Sequence edits to a minibinder for a flavin reductase family protein

The target is a flavin reductase family protein from a Chloroflexota bacterium.

Target sequence: MFVNSLAAYDLGGRLIDPQLYLDVMANFPSGVVVVTAYGPDGLPRGLTVSAFCAVSLDPPLALACIAKNSNTLPAVQHTNGFTANILATGREQLARRMATKLSDKFDGIAWARTKSGLGGPVMEEDAAAYAVCTLQQTIEAGDHWILIGDVIDGGHLPGVTPMVYSRREYRPL

Starting binder sequence: SDGTIEVFDSDGDLYAFDKETGELTLLEKDYLDMGGPQQPFFLSPNALFLTNEDIEELQEMETAEEALEFVEEILERQRRNR

All structures and effects of edits described here come from computational prediction, not from measurement.

1. Does changing L to Q at position 48 leave the binder's affinity intact? No, predicted affinity drops sharply. Neither side chain at this strand position makes lasting contact with the target, yet binder Q38 loses its hold on target M25, and binder F42 leaves target V32. The leucine may support the fold that positions them, a job that suits polar glutamine poorly. The starting binder remains the parent sequence, on which the next design is built.

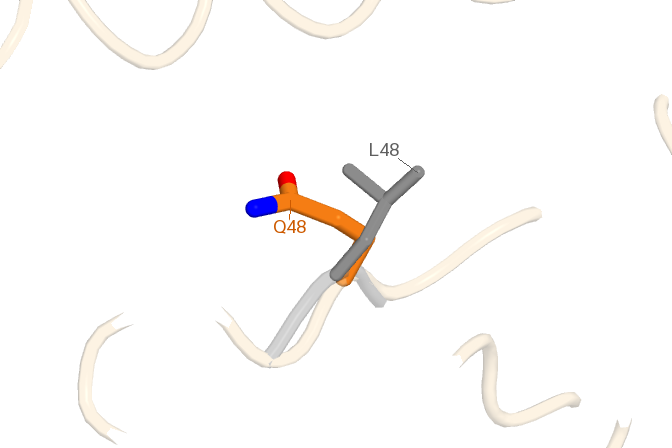
L to Q at position 48, with the old side chain gray and the new one orange; target residues, blue elsewhere, are too distant to appear. The close-ups each come from a single predicted structure, whose polar contacts are dashed; the discussion ignores those that don't recur across predictions.

2. What does N to Q at position 46 do to the interaction with the target? Nothing notable; the predicted interaction holds. Neither amide in this binder loop steadily reaches the target, which probably explains why the extra length matters little, although binder D33 loses contact with target T100. The edit is not kept.

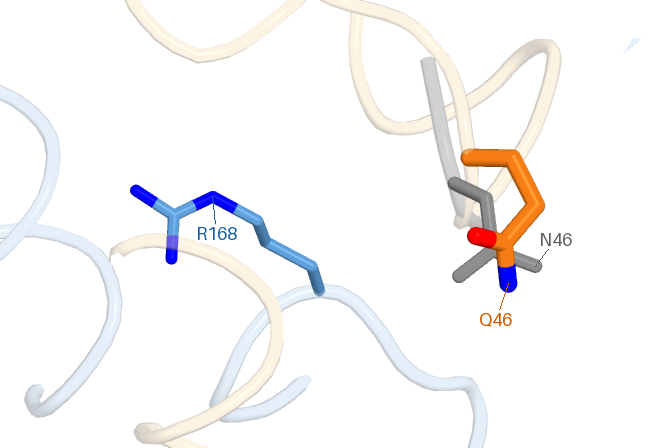
N to Q at position 46, shown with target R168.

3. In which direction do D to E at position 11, Y to F at position 31 and Q to L at position 39 push binding? Nowhere; predicted binding stays put. In the binder's loops, E11 gains a backbone hydrogen bond to target N69, while F31 keeps the tyrosine's contacts with target T100 and K101, suggesting that the hydroxyl is dispensable. In the first helix, L39 gives up the glutamine's contacts with target T48 and A99. Gains and losses may cancel, and the parent sequence stays.

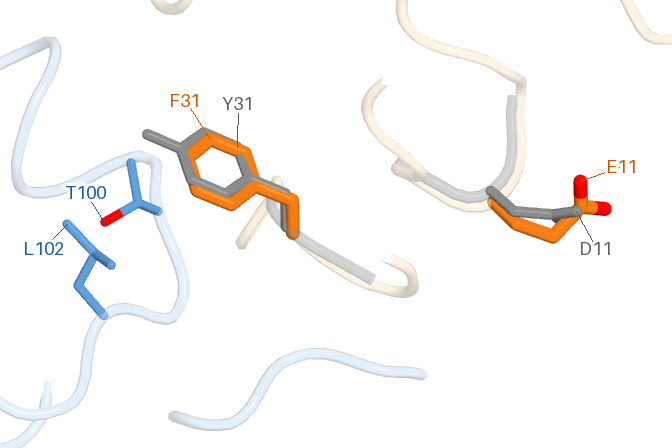
Y to F at position 31 and D to E at position 11, with target T100 and L102.

4. Do P to F at position 37, F to M at position 42 and L to E at position 43 leave affinity intact? No, predicted affinity drops steeply, and the binder can no longer be placed reliably. In the parent sequence, P37 rests against target Y21, F42 sits among target V32, T48, S50, Y165 and Y170, and L43 lies against target R96. Losing the well-enclosed aromatic ring is a plausible cause, but the edits cannot be judged separately. All are discarded.

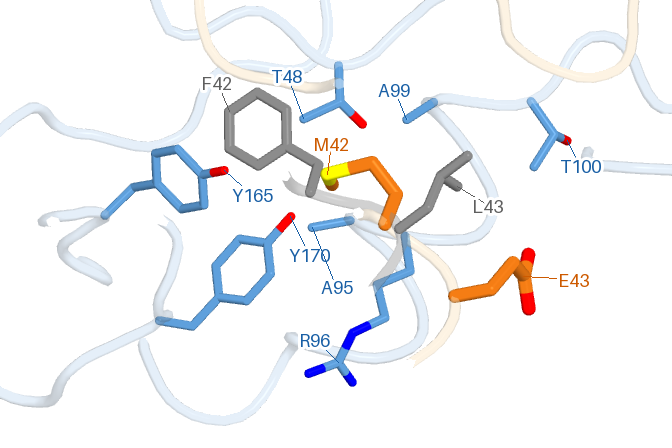
F to M at position 42 and L to E at position 43, with target residues including T48, R96, Y165 and Y170.

5. What do Y to F at position 31, M to E at position 34 and G to N at position 35 do to the interaction? They loosen it in the prediction. Binder E34 hydrogen-bonds to target A67 and H144, but N35 lacks the glycine's backbone bonds to target S50 and A51, and the binder shifts. This loop may need a residue without a side chain to approach so closely, though E34 could also contribute. The parent sequence is unchanged.

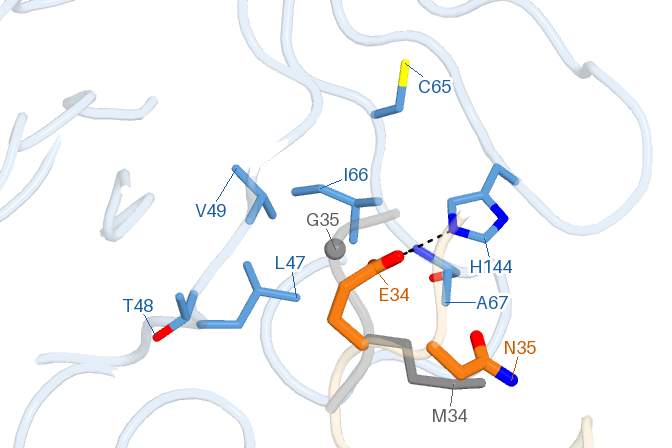
M to E at position 34 and G to N at position 35, with target residues including L47, A67 and H144.

6. In which direction does G to A at position 35 push binding? Far downward, by prediction. The alanine touches target L47 and V49, but the backbone hydrogen bonds to target S50 and A51 disappear. Even a methyl group seems to disturb the close fit of the two backbones, and the new nonpolar contact apparently cannot compensate. Glycine stays.

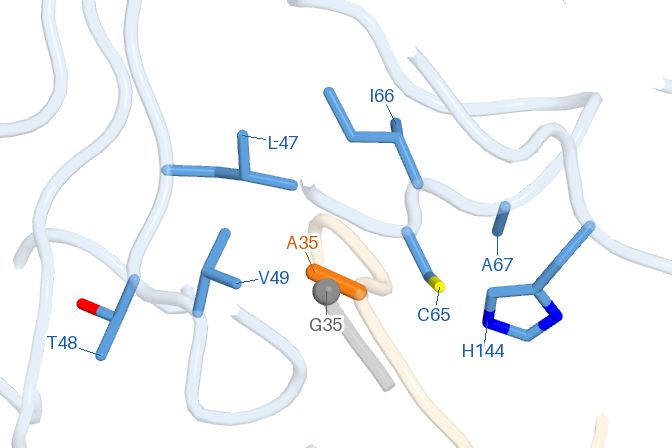
G to A at position 35, with target residues including L47, T48 and V49.

7. Does G to Y at position 35 leave affinity intact? No, expected affinity falls a long way. Binder Y35 bonds through its backbone to target H144 instead of S50 and A51. Its neighbors M34 and G36 lose their hydrogen bonds to target A67 and H144, respectively, so the bulky ring probably pushes this stretch of loop out of place. The edit is dropped.

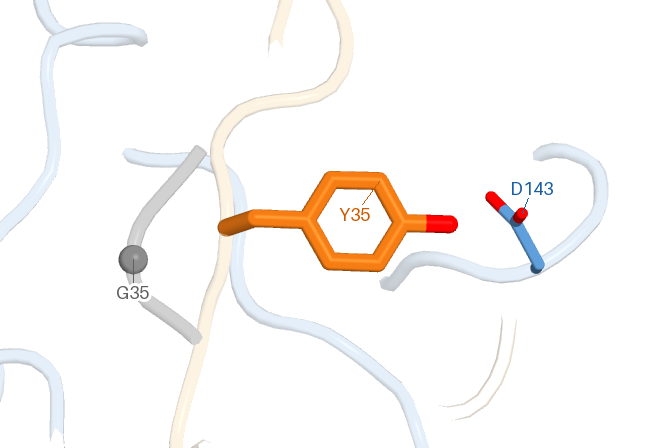
G to Y at position 35, with the old binder overlaid on the new pose and target D143 drawn.

8. What do D to Y at position 33, M to W at position 34 and T to I at position 51 do to the interaction? They greatly loosen the predicted interaction, leaving no trustworthy arrangement of the complex. In the parent sequence, D33 hydrogen-bonds to target S70 and N71 and forms a salt bridge with target K105, while M34 meets target A67 and T51 meets target P18. The large rings may crowd the loop, and tyrosine cannot replace the charge, but no single edit can be blamed. None is kept.

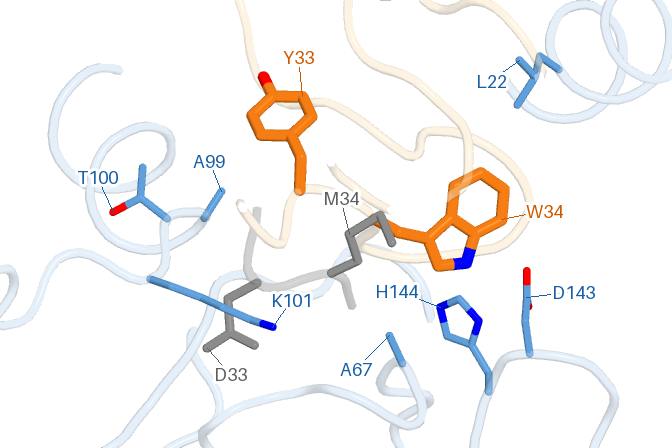
D to Y at position 33 and M to W at position 34, overlaid on the earlier pose, with target residues including A67, K101 and H144.

9. In which direction do D to E at position 33, L to F at position 43 and N to S at position 81 push binding? Neither way; computed binding is about the same. Binder E33 preserves the bonds to target S70, N71 and K105 and also reaches T72, suggesting that this polar site accepts either acid. Binder F43 leans on target T100 in place of R96, and S81 hydrogen-bonds to target D23 and R168. The parent sequence stands.

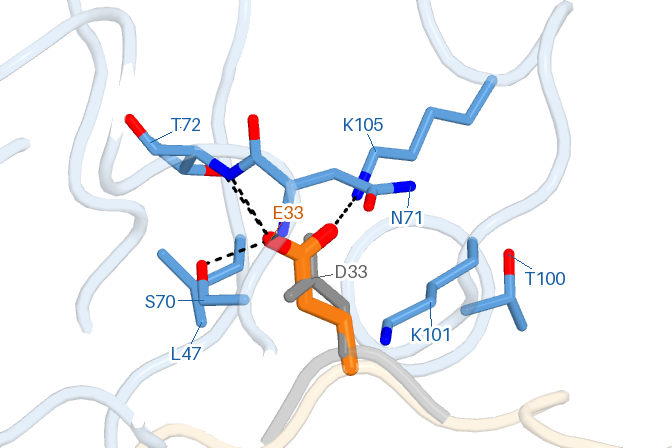
D to E at position 33, with target residues including S70, N71, T72 and K105.

10. Does L to A at position 50 leave affinity intact? Yes, predicted affinity is intact. This binder strand position only grazes target Q19 with either side chain, so its bulk seems unimportant. Other contacts rearrange, perhaps offsetting one another: binder G35 loses its bond to target A51, while binder P37 gains contact with target H144. The edit is not carried forward.

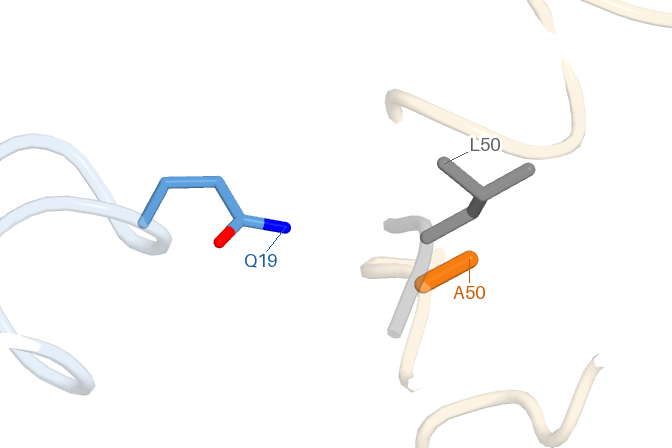
L to A at position 50, shown with target Q19.

11. What does D to Q at position 54 do to the interaction? It tightens the predicted interaction. In the binder's second helix, aspartate hardly reaches target Q19, whereas glutamine hydrogen-bonds to it. The longer, neutral side chain can both donate and accept hydrogen bonds, which probably suits this amide partner. Elsewhere, binder D11 gains a backbone bond to target N69 and binder L43 loses one to target R96. This design becomes the parent sequence.

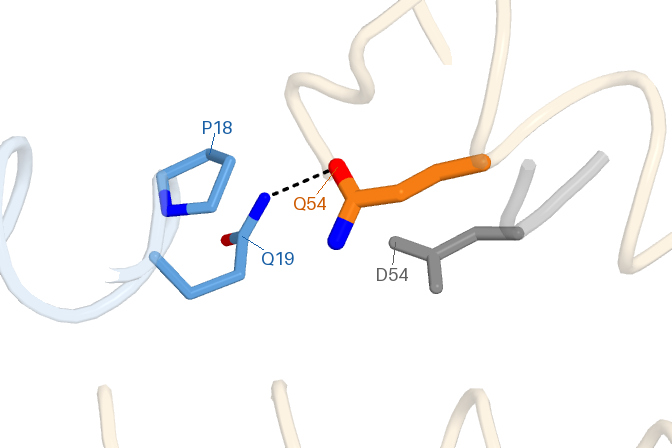
D to Q at position 54, with target P18 and Q19.

12. In which direction do D to N at position 11, F to L at position 49 and R to Y at position 77 push binding? Downward, as modelled. Binder N11 and L49 keep their predecessors' contacts. In the third helix, however, R77 forms salt bridges with target D17 and D23, whereas Y77 merely rests against D23. Losing positive charge beside this acidic patch is the likeliest cause, though that edit is not tested alone. The parent sequence is retained.

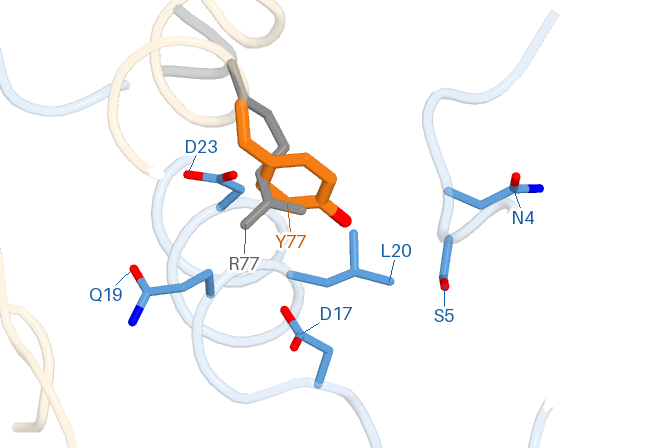
R to Y at position 77, with target residues including D17, Q19 and D23.

13. Does E to K at position 56 leave affinity intact? Yes, computed affinity is essentially unchanged. Neither residue at this spot in the binder's second helix has a persistent partner on the target, which likely explains why the charge reversal is tolerated. The parent sequence keeps E56.

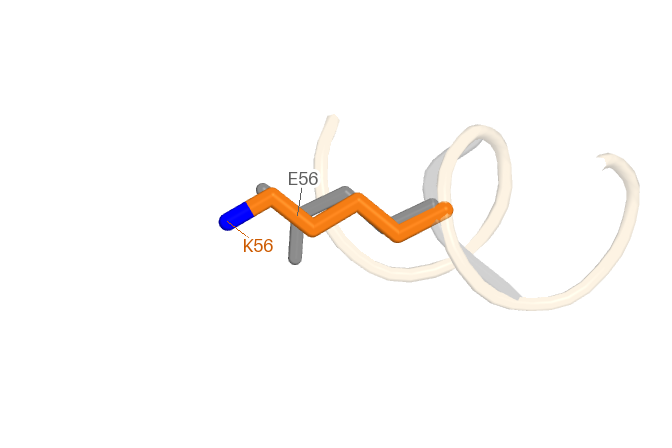
E to K at position 56, with no target residue near enough to draw.

14. What do Y to L at position 31, G to F at position 35 and Q to K at position 39 do to the interaction? They are predicted to loosen it severely. Binder L31 keeps the backbone bond to target K101, and K39 trades target T48 for partners including M25 and F28. But the binder moves, and its loop loses the backbone bonds to target S50, A51 and A67. This resembles the other replacements of G35, although the accompanying edits may share responsibility. All are set aside.

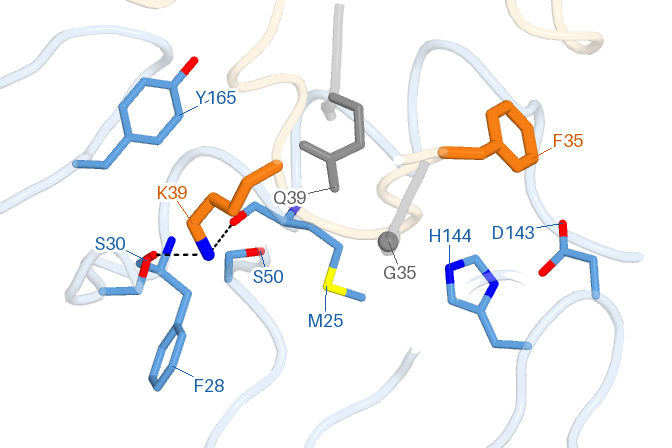
Q to K at position 39 and G to F at position 35, with the old binder overlaid on the new pose and target residues including M25, F28 and H144.

15. In which direction does Q to V at position 38 push binding? Downward, in the prediction. In the parent sequence Q38 lies against target A26; valine contacts target M25 instead, and binder F42 loses its backbone hydrogen bond to target Y165. Valine branches close to the backbone and may distort the short helix that carries F42. Glutamine stays.

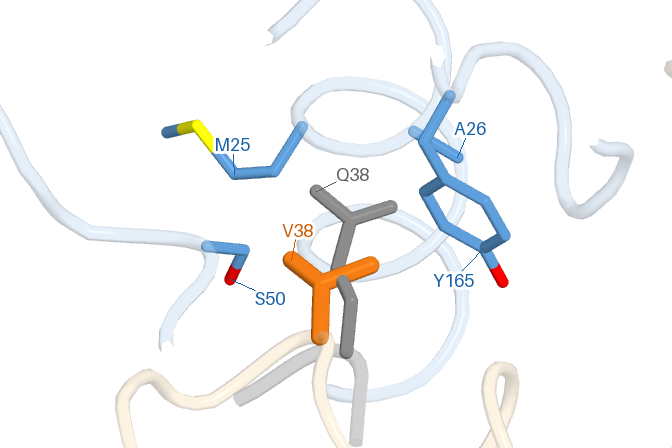
Q to V at position 38, with target M25, A26, S50 and Y165.

16. Does D to V at position 33 leave affinity intact? No, predicted affinity plunges, and the binder's placement becomes uncertain. A nonpolar side chain cannot reproduce the aspartate's hydrogen bonds to target S70 and N71 or its salt bridge with target K105. Together with the tolerance for glutamate, this lone edit suggests that a carboxylate anchors the loop. It is not adopted.

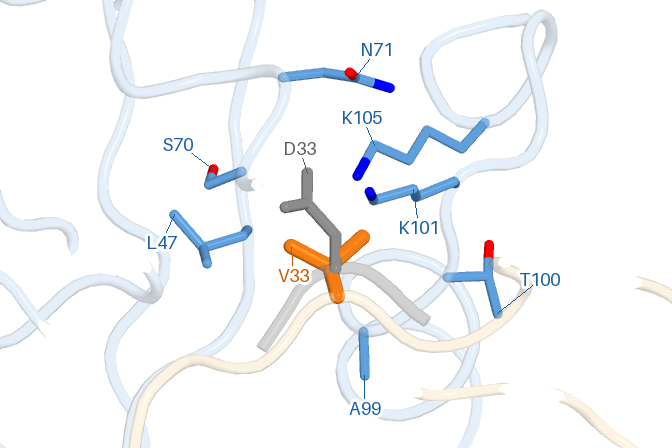
D to V at position 33, with target residues including S70, N71 and K105.

17. What do Y to W at position 31, P to Y at position 37 and N to Q at position 81 do to the interaction? They loosen the modelled interaction. Binder W31 keeps the existing contacts, Q81 reaches target R167 and R168 but leaves N27, and Y37 exchanges target Y21 for L22, D143 and H144. Meanwhile, binder F41 loses target L22, and binder F42 loses target S50 and its bond to Y165. The rigid proline may help position these phenylalanines, but its role is not isolated. The parent sequence stays.

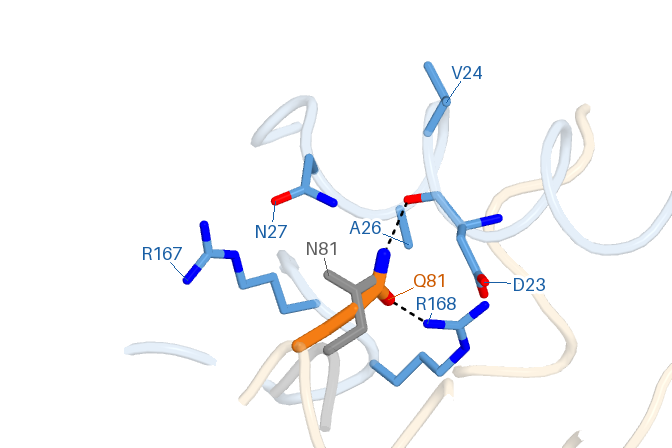
N to Q at position 81, with target residues including D23, N27, R167 and R168.

18. In which direction do Q to S at position 39, N to D at position 46 and E to K at position 56 push binding? Upward, by prediction. Binder S39 gives up the hydrogen bond to target T48, while binder F42 gains contact with target V49 and A99 and loses its bond to R96. Neither D46 nor K56 steadily engages the target. The smaller serine may let F42 settle more snugly, and K56 alone has little effect, but S39 and D46 cannot be credited separately. All three edits are kept.

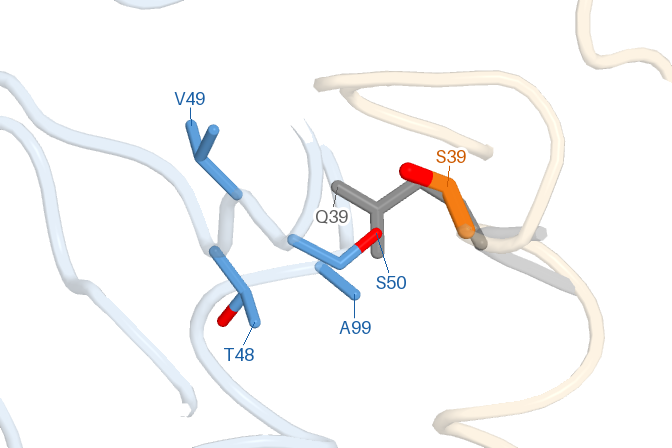
Q to S at position 39, with target T48, V49, S50 and A99.

The best design overall is design 18, which carries S39, D46, Q54 and K56. It is predicted to bind far better than the starting binder, with a confidently modelled interface.

Final binder sequence: SDGTIEVFDSDGDLYAFDKETGELTLLEKDYLDMGGPQSPFFLSPDALFLTNEQIKELQEMETAEEALEFVEEILERQRRNR

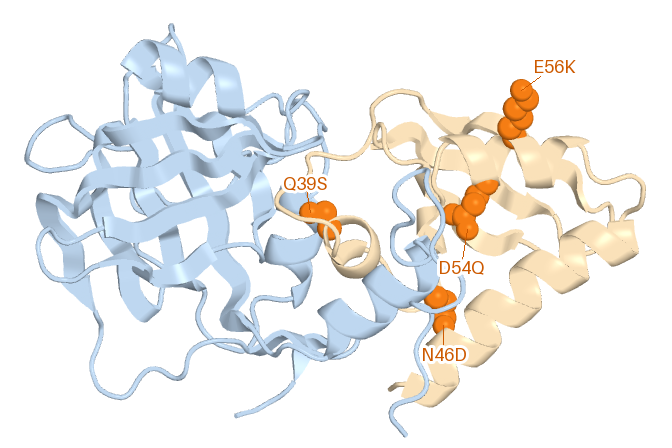
The whole final complex, with the target pale blue, the binder pale orange and side chains that differ from the start as orange spheres.

The predictions favor a binder that lays a close-fitting loop against this target. That loop needs an acid at position 33 for target S70, N71 and K105, and glycine at position 35 for backbone pairing with target S50 and A51. Next to it, binder F42 fills a largely nonpolar site by target V32, Y165 and Y170, though its importance is never tested alone. Along the target's D17 to D23 stretch, the predictions favor binder Q54 as a hydrogen-bond partner and probably a positive charge at binder position 77. Serine at position 39 is favored in combination with D46 and K56.

On the binder, the predictions argue against any side chain at position 35, loss of the acid at 33, valine at 38, and polar glutamine in place of L48, even though that leucine makes no steady contact with the target.